# Side-chain substitutions in a minibinder against a GNAT acetyltransferase

The target was an acetyltransferase (GNAT) family protein from Pseudokineococcus.

Target sequence: MTAVRIRPAVLEAAGDIAALALLRRAAASEQGPAPAEDDFGRRFAAWVRAQAAHRTFWLAESRGQDGASRPAGMRLPVGMVGLHRYERLPSPGEPTSTWGYVGNLFVLPDHRDGGTGGALLEAVLDHARGQGMARVVLSPNGVRAGRLFRRAGFRDARELLVHPLDTVDDEPTPDLDELVHPLDQHPLD

Starting binder sequence: MAKEELKKFLSSPGSFKRLIAWKLLVVLELMEERGFYVSDEEEEEFEKYVRWLVRNFKERRKKR

Co-folded model of the target and the binder:
């Protein structure tokens, strides 16, 4: 199997933004036929740049070897994951604390079940620990993704409640970064 | 390579060719805007991908 390298994306680099956009488009296509959008790359780039102060993304890259229809030795972005950083309102006498929301974990189908998803998640968790985050949360999509996260140490978050706000509208699947805020009711992370 | 020539690869039968062409088009679009850069490494990689697309190669004959 081809070695996969995990690294943080540089959000000012056109190539890294293009790689993230490619992976996001691929992920969206797995949910069914997506409408064509001529300007998606530009719109995605604008969104990511507006979020750059509070988000980190990682890329998984493969350097292909023989046996594929792709050029040998060239990098291909094969997976990604994002982390949204949220700072809690300060309290007197307490150090500032932060938490993270993991989102957009995606690996191209041809590279699944080779450890790439786990490696991406490990990179996020190492970064969160290095930043001193109090907790990291996510919403799993599917049973298999849930098993990956539990092996990495995630547990159900009894300290979070969800209000749907509007259950009668044709509301798209929410962006998890917009739904979950940390509730610091447990001293443990 | 001009954007119009790269767009011809978006309908290529190989899915990898389509992915690469789309990525390169996004890079070209972003180079037209302030705030983005292309590293020397990315520029080399861009050129390698373009050469690869052209060498796979029956598309060149169709442009005439």
């Amino acid at each position: 199997m081809t070695a996969v390298r995990i690294r943080p994306a540089v959000l000012e680099a056109a190539g890294d933004i293009a790689a993230l956009a490619l992976l996001r488009r691929a992920a969206a296509s797995e949910q069914g036929p997506a409408p064509a959008e001529d300007d998606f790359g530009r719109r995605f780039a604008a969104w990511v740049r507006a979020q750059a102060a509070h988000r980190t993304f990682w890329l998984a890259e493969s350097r292909g070897q023989d046996g594929a229809s792709r050029p040998a030795g060239m990098r291909l972005p094969v997976g990604m994951v994002g982390l949204h950083r949220y700072e809690r309102l300060p309290s007197p006498g307490e150090p500032t604390s932060t938490w993270g929301y993991v989102g957009n974990l995606f690996v191209l189908p041809d590279h699944r079940d080779g450890g790439t998803g786990g490696a991406l998640l490990e990179a996020v968790l190492d970064h969160a620990r290095g930043q001193g985050m109090a907790r990291v949360v996510l919403s799993p999509n599917g049973v298999r993704a849930g098993r990956l996260f539990r092996r990495a140490g995630f547990r159900d978050a009894r300290e979070l409640l969800v209000h749907p706000l509007d259950t009668v509208d044709d509301e798209p699947t929410p962006d998890l970064d917009e739904l979950v805020h940390p509730l610091d009711q447990h001293p443990l992370d | 390579m001009a954007k119009e020539e790269l767009k011809k690869f978006l309908s290529s039968p190989g899915s990898f060719k389509r992915l690469i062409a789309w990525k390169l088009l996004v890079v070209l679009e972003l180079m037209e805007e302030r705030g983005f850069y292309v590293s020397d490494e990315e520029e080399e990689e861009f050129e390698k991908y373009v050469r690869w697309l052209v060498r796979n190669f029956k598309e060149r004959r169709k442009k005439r």

All structures and effects on binding described here were predicted computationally, and none was measured in a laboratory.

## Leucine in place of Tyr37, phenylalanine in place of Tyr49

The starting binder was the first template. Its loop residue Tyr37 touched target Val10, Glu12 and Ala13 and made backbone-to-backbone hydrogen bonds with Glu12 and Ala14. Tyr49, in its third helix, lay against target Pro71 and Met74 and hydrogen-bonded to the Arg75 backbone.

With leucine at 37 and phenylalanine at 49, computed binding went down sharply, and no reliable complex emerged. Both hydroxyls were gone, but the paired substitutions could not be judged separately.

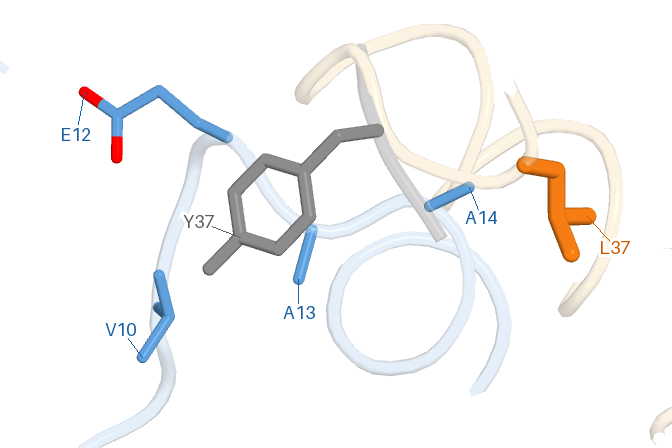
Leucine in place of Tyr37, overlaid on the template's pose near Val10, Glu12, Ala13 and Ala14, with the old side chain gray, the new one orange and target residues blue. Dashes in these pictures mark polar contacts in a single prediction; a bond that most other predictions lack is treated as absent in the text.

## Arginine in place of Glu29

Glu29, in the binder's second helix, sat near the like-charged target Asp39. The arginine candidate was far inferior by the score, and its placement was uncertain. Although arginine might have paired with Asp39, repulsion from target Arg42 may have mattered more.

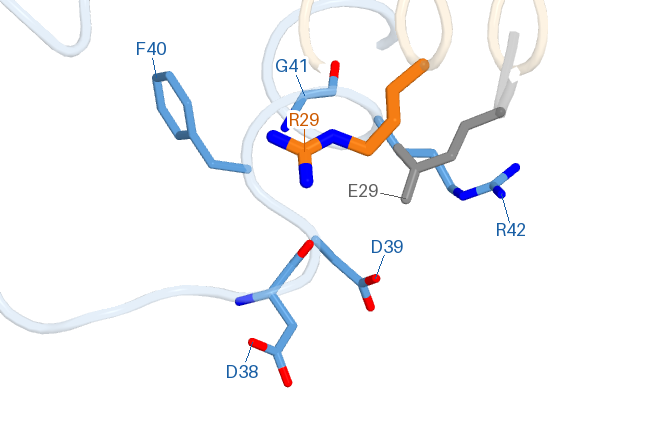
Arginine in place of Glu29, overlaid on the template's pose near target Asp39 and Arg42.

## Glutamine in place of Leu30, serine in place of Glu33

Binder Leu30, in the second helix, nestled against target Ala14, Ile17 and Ala45, while Glu33, in the following loop, formed a salt bridge with target Arg42. Predicted affinity decreased greatly with glutamine and serine, leaving no dependable pose. Lost hydrophobic contact, the lost charge pair or both could have been responsible.

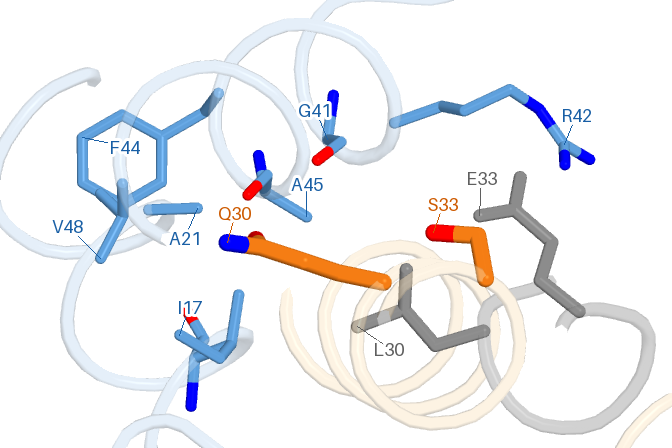
Glutamine and serine in place of Leu30 and Glu33, overlaid on the template's pose near target Ile17, Arg42 and Ala45.

## Lysine in place of Gly35

The binder's loop residue Gly35 only grazed target Glu12 and Arg49. Lysine sent computed binding far down, and the complex could not be modelled with confidence. A positive charge beside Arg49 was a plausible cause.

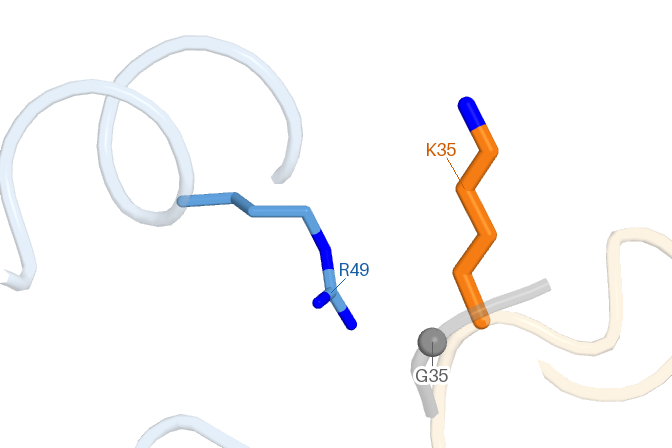
Lysine in place of Gly35, beside target Arg49.

## Asparagine in place of Glu42

Glu42, in the binder's third helix, touched target Gly15 and lay near the negative Asp16. The asparagine candidate proved greatly inferior by the score, with no trustworthy pose. The contacts did not explain why removing an apparent repulsion cost so much.

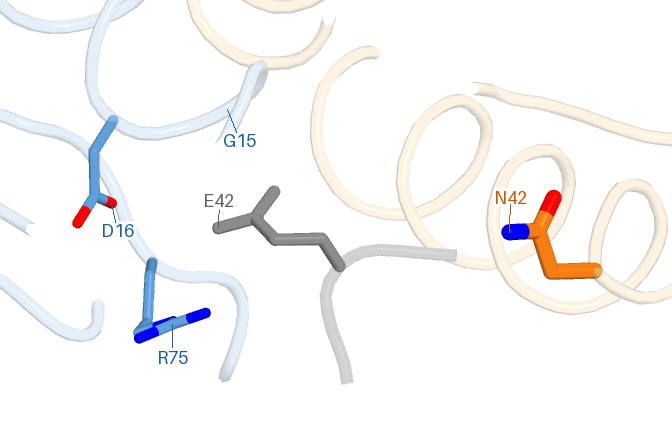
Asparagine in place of Glu42, overlaid on the template's pose near target Gly15, Asp16 and Arg75.

## Glutamate in place of Phe16

Phe16, in the binder's second helix, rested on target Arg70, Pro71 and Leu76. With glutamate there, predicted affinity increased greatly, and this candidate became the template.

Glu16 still touched Arg70 and Leu76 and added a salt bridge to Arg70, which probably suited this charged loop better than a phenyl ring. Binder Ile20 also reached Leu76, and Trp52 hydrogen-bonded to the target's Ser69 backbone, although some contacts elsewhere lapsed.

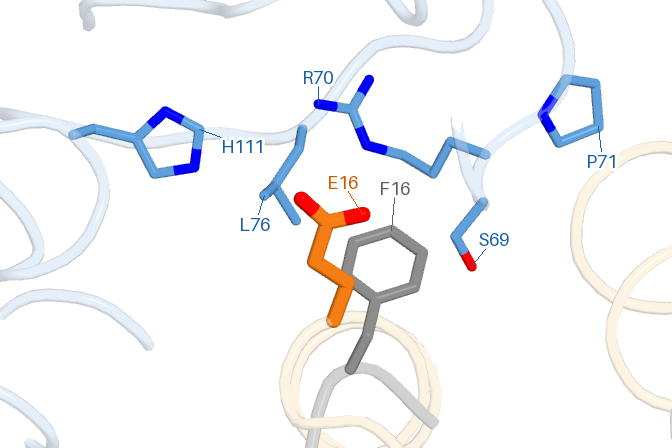
Glutamate in place of Phe16, among target Arg70, Pro71 and Leu76.

## Isoleucine in place of Tyr49

In the new template, binder Tyr49 touched target Met74 and hydrogen-bonded to the Arg75 backbone. Computed binding went down steeply with isoleucine. Ile49 kept the Met74 contact but lost the hydrogen bond, suggesting that this strand called for tyrosine's reach and hydroxyl as well as a hydrophobic surface.

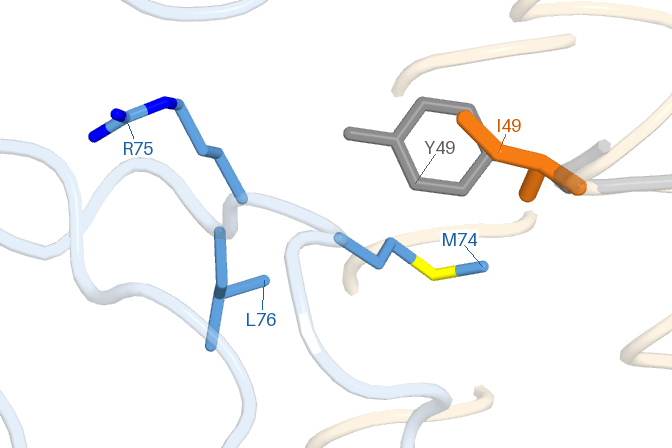
Isoleucine in place of Tyr49, beside target Met74, Arg75 and Leu76.

## Glutamate in place of Leu30

Binder Leu30 still occupied the patch formed by target Ala14, Ile17 and Ala45. Glutamate produced a large decrease in predicted affinity and left the binding mode unresolved. Burying a carboxylate against nonpolar side chains probably meant shedding water with no compensating partner.

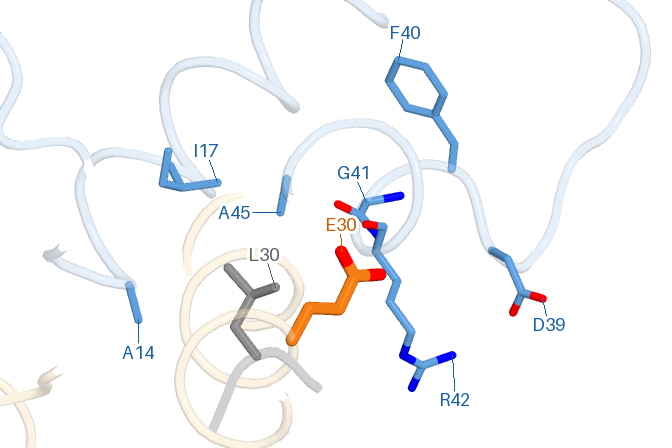
Glutamate in place of Leu30, overlaid on the template's pose near target Ala14, Ile17 and Ala45.

## Proline in place of Glu16

Binder Glu16 touched target Leu76 and paired with Arg70. By the score, the proline candidate was plainly inferior. Pro16 made no persistent target contact, and the backbone hydrogen bonds from binder Tyr49 and Trp52 to the target disappeared. The missing salt bridge was a likely cause, and proline may also have disturbed the helix.

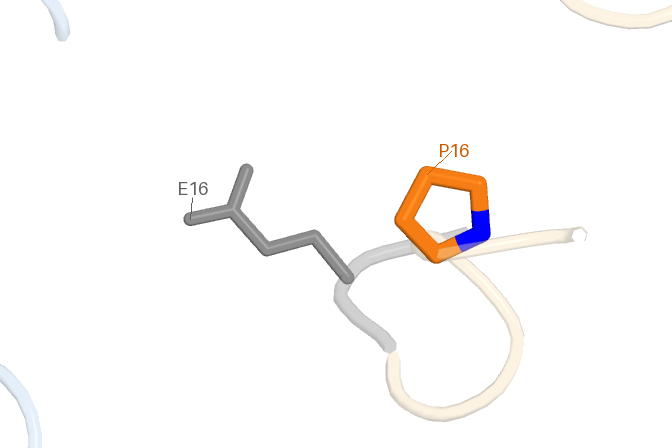
Proline in place of Glu16, with the template overlaid on the candidate's pose and no target residue near enough to draw.

## Tyrosines in place of Trp22 and Lys23

In the binder's second helix, Trp22 covered target Ala21, Leu22, Arg25 and Phe40, while Lys23 ran along Gly15, Ala18, Ala19, Leu22 and Pro77. Computed binding went up clearly with two tyrosines, and both were carried into the template.

Tyr22 retained only Leu22 and Arg25. Tyr23 kept all of lysine's contacts and added a hydrogen bond to the Gly15 backbone, while binder Glu45 gained one to the target's Arg75 backbone. A ring plausibly suited this largely nonpolar surface better than lysine, but neither substitution was tested alone.

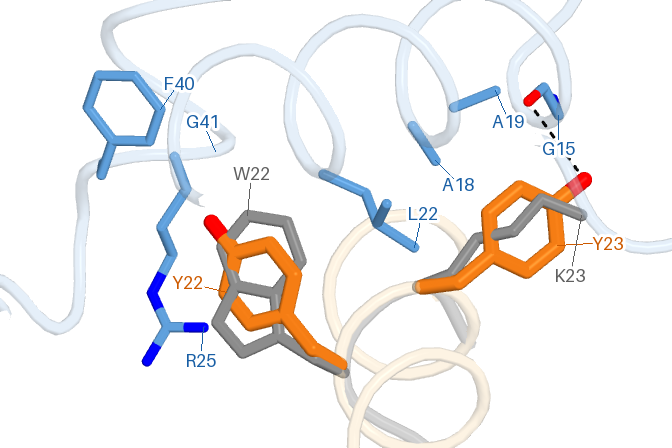
Tyrosines in place of Trp22 and Lys23, near target Gly15, Ala18, Leu22 and Arg25.

## Glutamate in place of Gly35

Binder Gly35 lay at the fringe of target Glu12 and Arg49. Glutamate left predicted affinity essentially unchanged and was not adopted. It formed a salt bridge with Arg49, perhaps offset as binder Val27 and Glu33 lost close contact with target Ala14 and Arg42, respectively. This tolerance suggested that lysine's earlier difficulty was charge more than size.

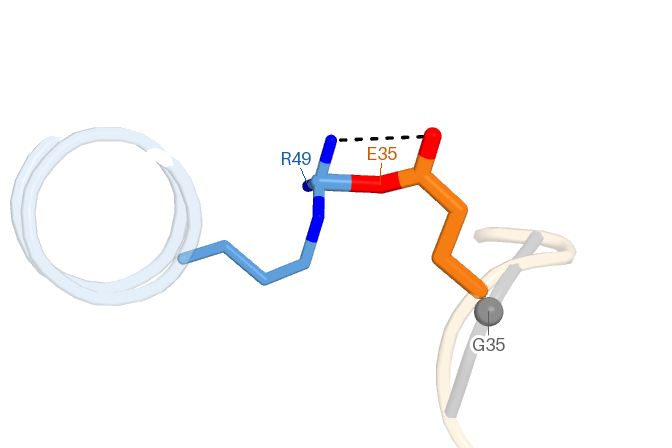
Glutamate in place of Gly35, beside target Arg49.

## Phenylalanine in place of Tyr37

Binder Tyr37 lay on target Glu12 and Ala13, with its backbone bonded to those of Glu12 and Ala14. Phenylalanine made the candidate far inferior by the score. Phe37 had no lasting target contact, and binder Tyr23 lost its hydrogen bond to target Gly15. Only a hydroxyl had been removed, and the contacts did not reveal why backbone pairing should depend on it.

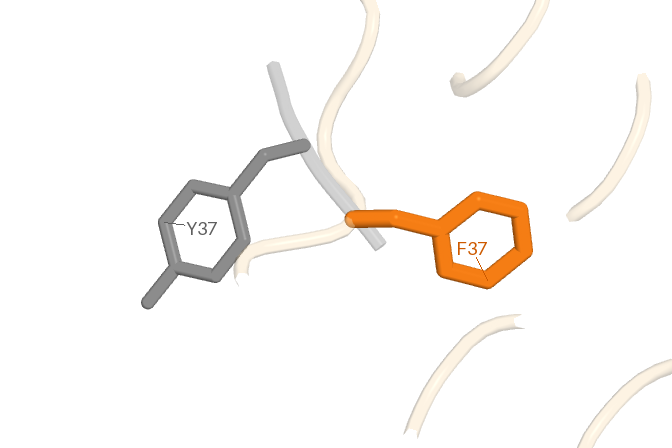
Phenylalanine in place of Tyr37, with the template overlaid on the candidate's pose and no target residue near enough to draw.

## Asparagine in place of Glu45, tyrosine in place of Trp52

In the binder's third helix, Glu45 hydrogen-bonded to the target's Arg75 backbone, and Trp52 leaned on Arg70, Pro71 and Met74. With asparagine and tyrosine, computed binding held about level, so the template stood. Asn45 preserved the hydrogen bond, and Tyr52 kept tryptophan's partners while adding Ser69. Each replacement apparently did its predecessor's job.

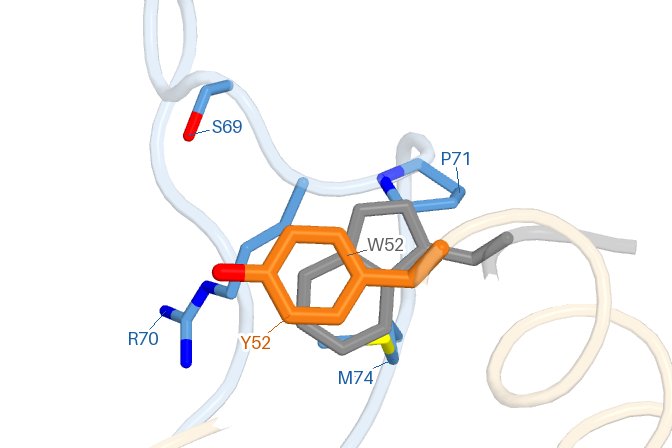
Tyrosine in place of Trp52, near target Ser69, Arg70, Pro71 and Met74.

## Glutamate in place of Leu19, phenylalanine in place of Val38

Leu19, in the binder's second helix, met target Leu22 and Leu108, whereas the loop residue Val38 merely brushed Ala14. Glutamate and phenylalanine together decreased predicted affinity severely, and no credible complex formed. A charge between leucines or a bulky ring in the loop could each have been the cause.

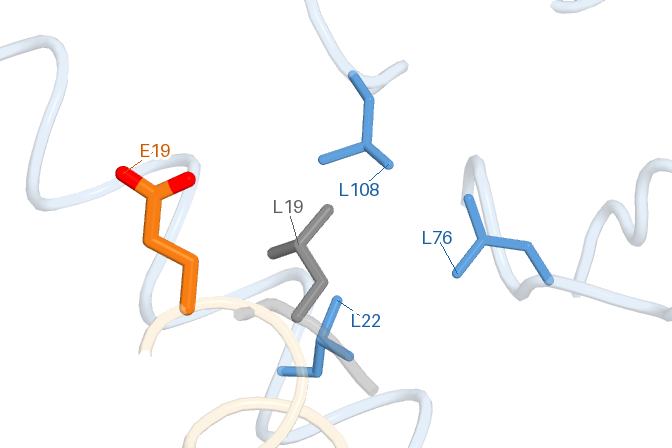
Glutamate in place of Leu19, overlaid on the template's pose near target Leu22, Leu76 and Leu108.

## Phenylalanine in place of Val27

Val27, in the binder's second helix, touched target Ala14. Computed binding went down distinctly with phenylalanine. The ring reached Gly15 as well, and binder Glu42 gained a hydrogen bond to that residue's backbone, but Glu45 lost its bond to target Arg75. The extra bulk may have shifted the fit.

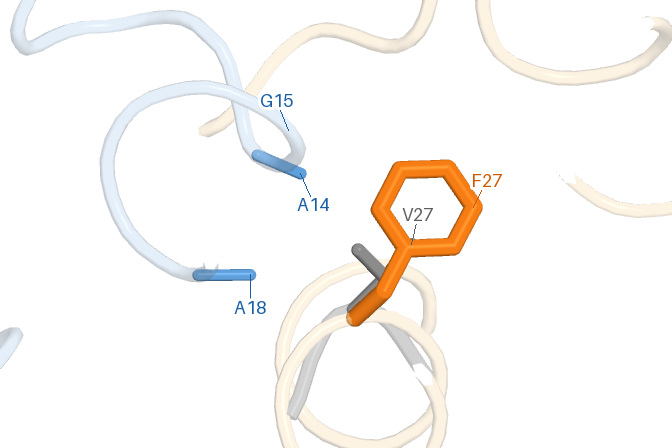
Phenylalanine in place of Val27, beside target Ala14, Gly15 and Ala18.

## Phenylalanine in place of Leu30, asparagine in place of Trp52

Binder Leu30 sat against target Ala14, Ile17 and Ala45, and Trp52 against Arg70, Pro71 and Met74. The candidate with phenylalanine and asparagine was much inferior by the score and had no well-defined pose. Crowding at 30, the missing ring at 52 or both might have accounted for this.

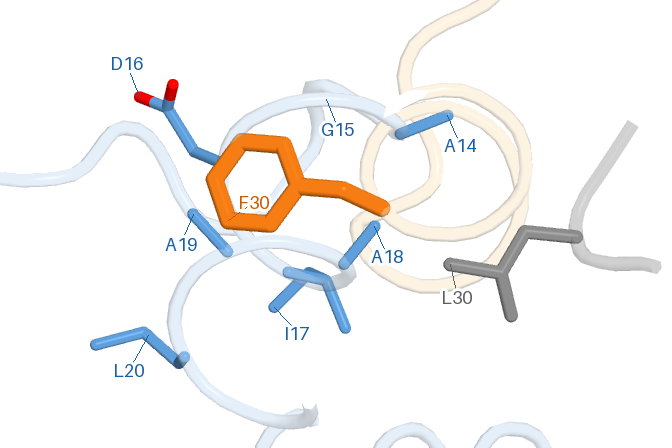
Phenylalanine in place of Leu30, overlaid on the template's pose near target Ala14, Ile17 and Ala18.

## What the predictions favored

The best design carried glutamate in place of Phe16 and tyrosines in place of Trp22 and Lys23. Its predicted affinity was far above that of the starting binder, and its interface was modelled with confidence.

Final binder sequence: MAKEELKKFLSSPGSEKRLIAYYLLVVLELMEERGFYVSDEEEEEFEKYVRWLVRNFKERRKKR

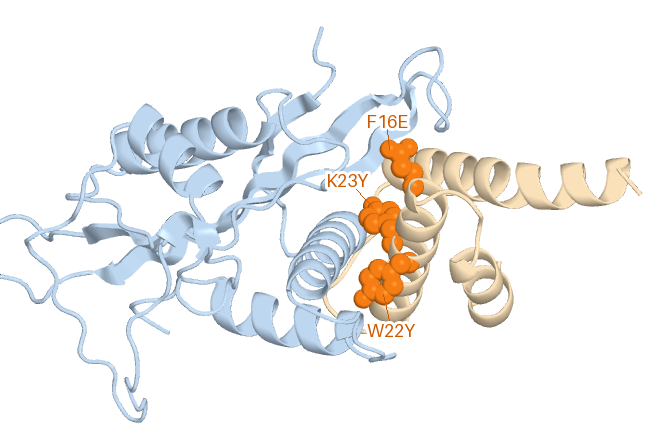
The final complex, with the target pale blue, the binder pale orange and the substituted side chains as orange spheres.

Along the binder's second helix, the predictions favored glutamate at 16, facing target Arg70, and the tyrosine pair at 22 and 23, against the target helix bearing Ala18 and Leu22. They also favored compact aliphatic side chains by target Ala14, namely Val27 and Leu30. Beyond that helix, tyrosine was preferred at 37, beside the target's Glu12 loop, and at 49, bonded to the Arg75 backbone. A hydrogen-bonding side chain at 45 and an aromatic one at 52 appeared to allow some latitude.

The predictions argued against positive charge at binder positions 29 and 35, proline at 16, a bulky ring at 27, a carboxylate at 30 and asparagine at 42. Leu19 and Glu33 seemed worth keeping, though each was changed only alongside another substitution. Overall, the modelled target favored acidic partners for its arginines, closely fitted hydrophobic side chains on its helices, and hydrogen bonds to its exposed backbone.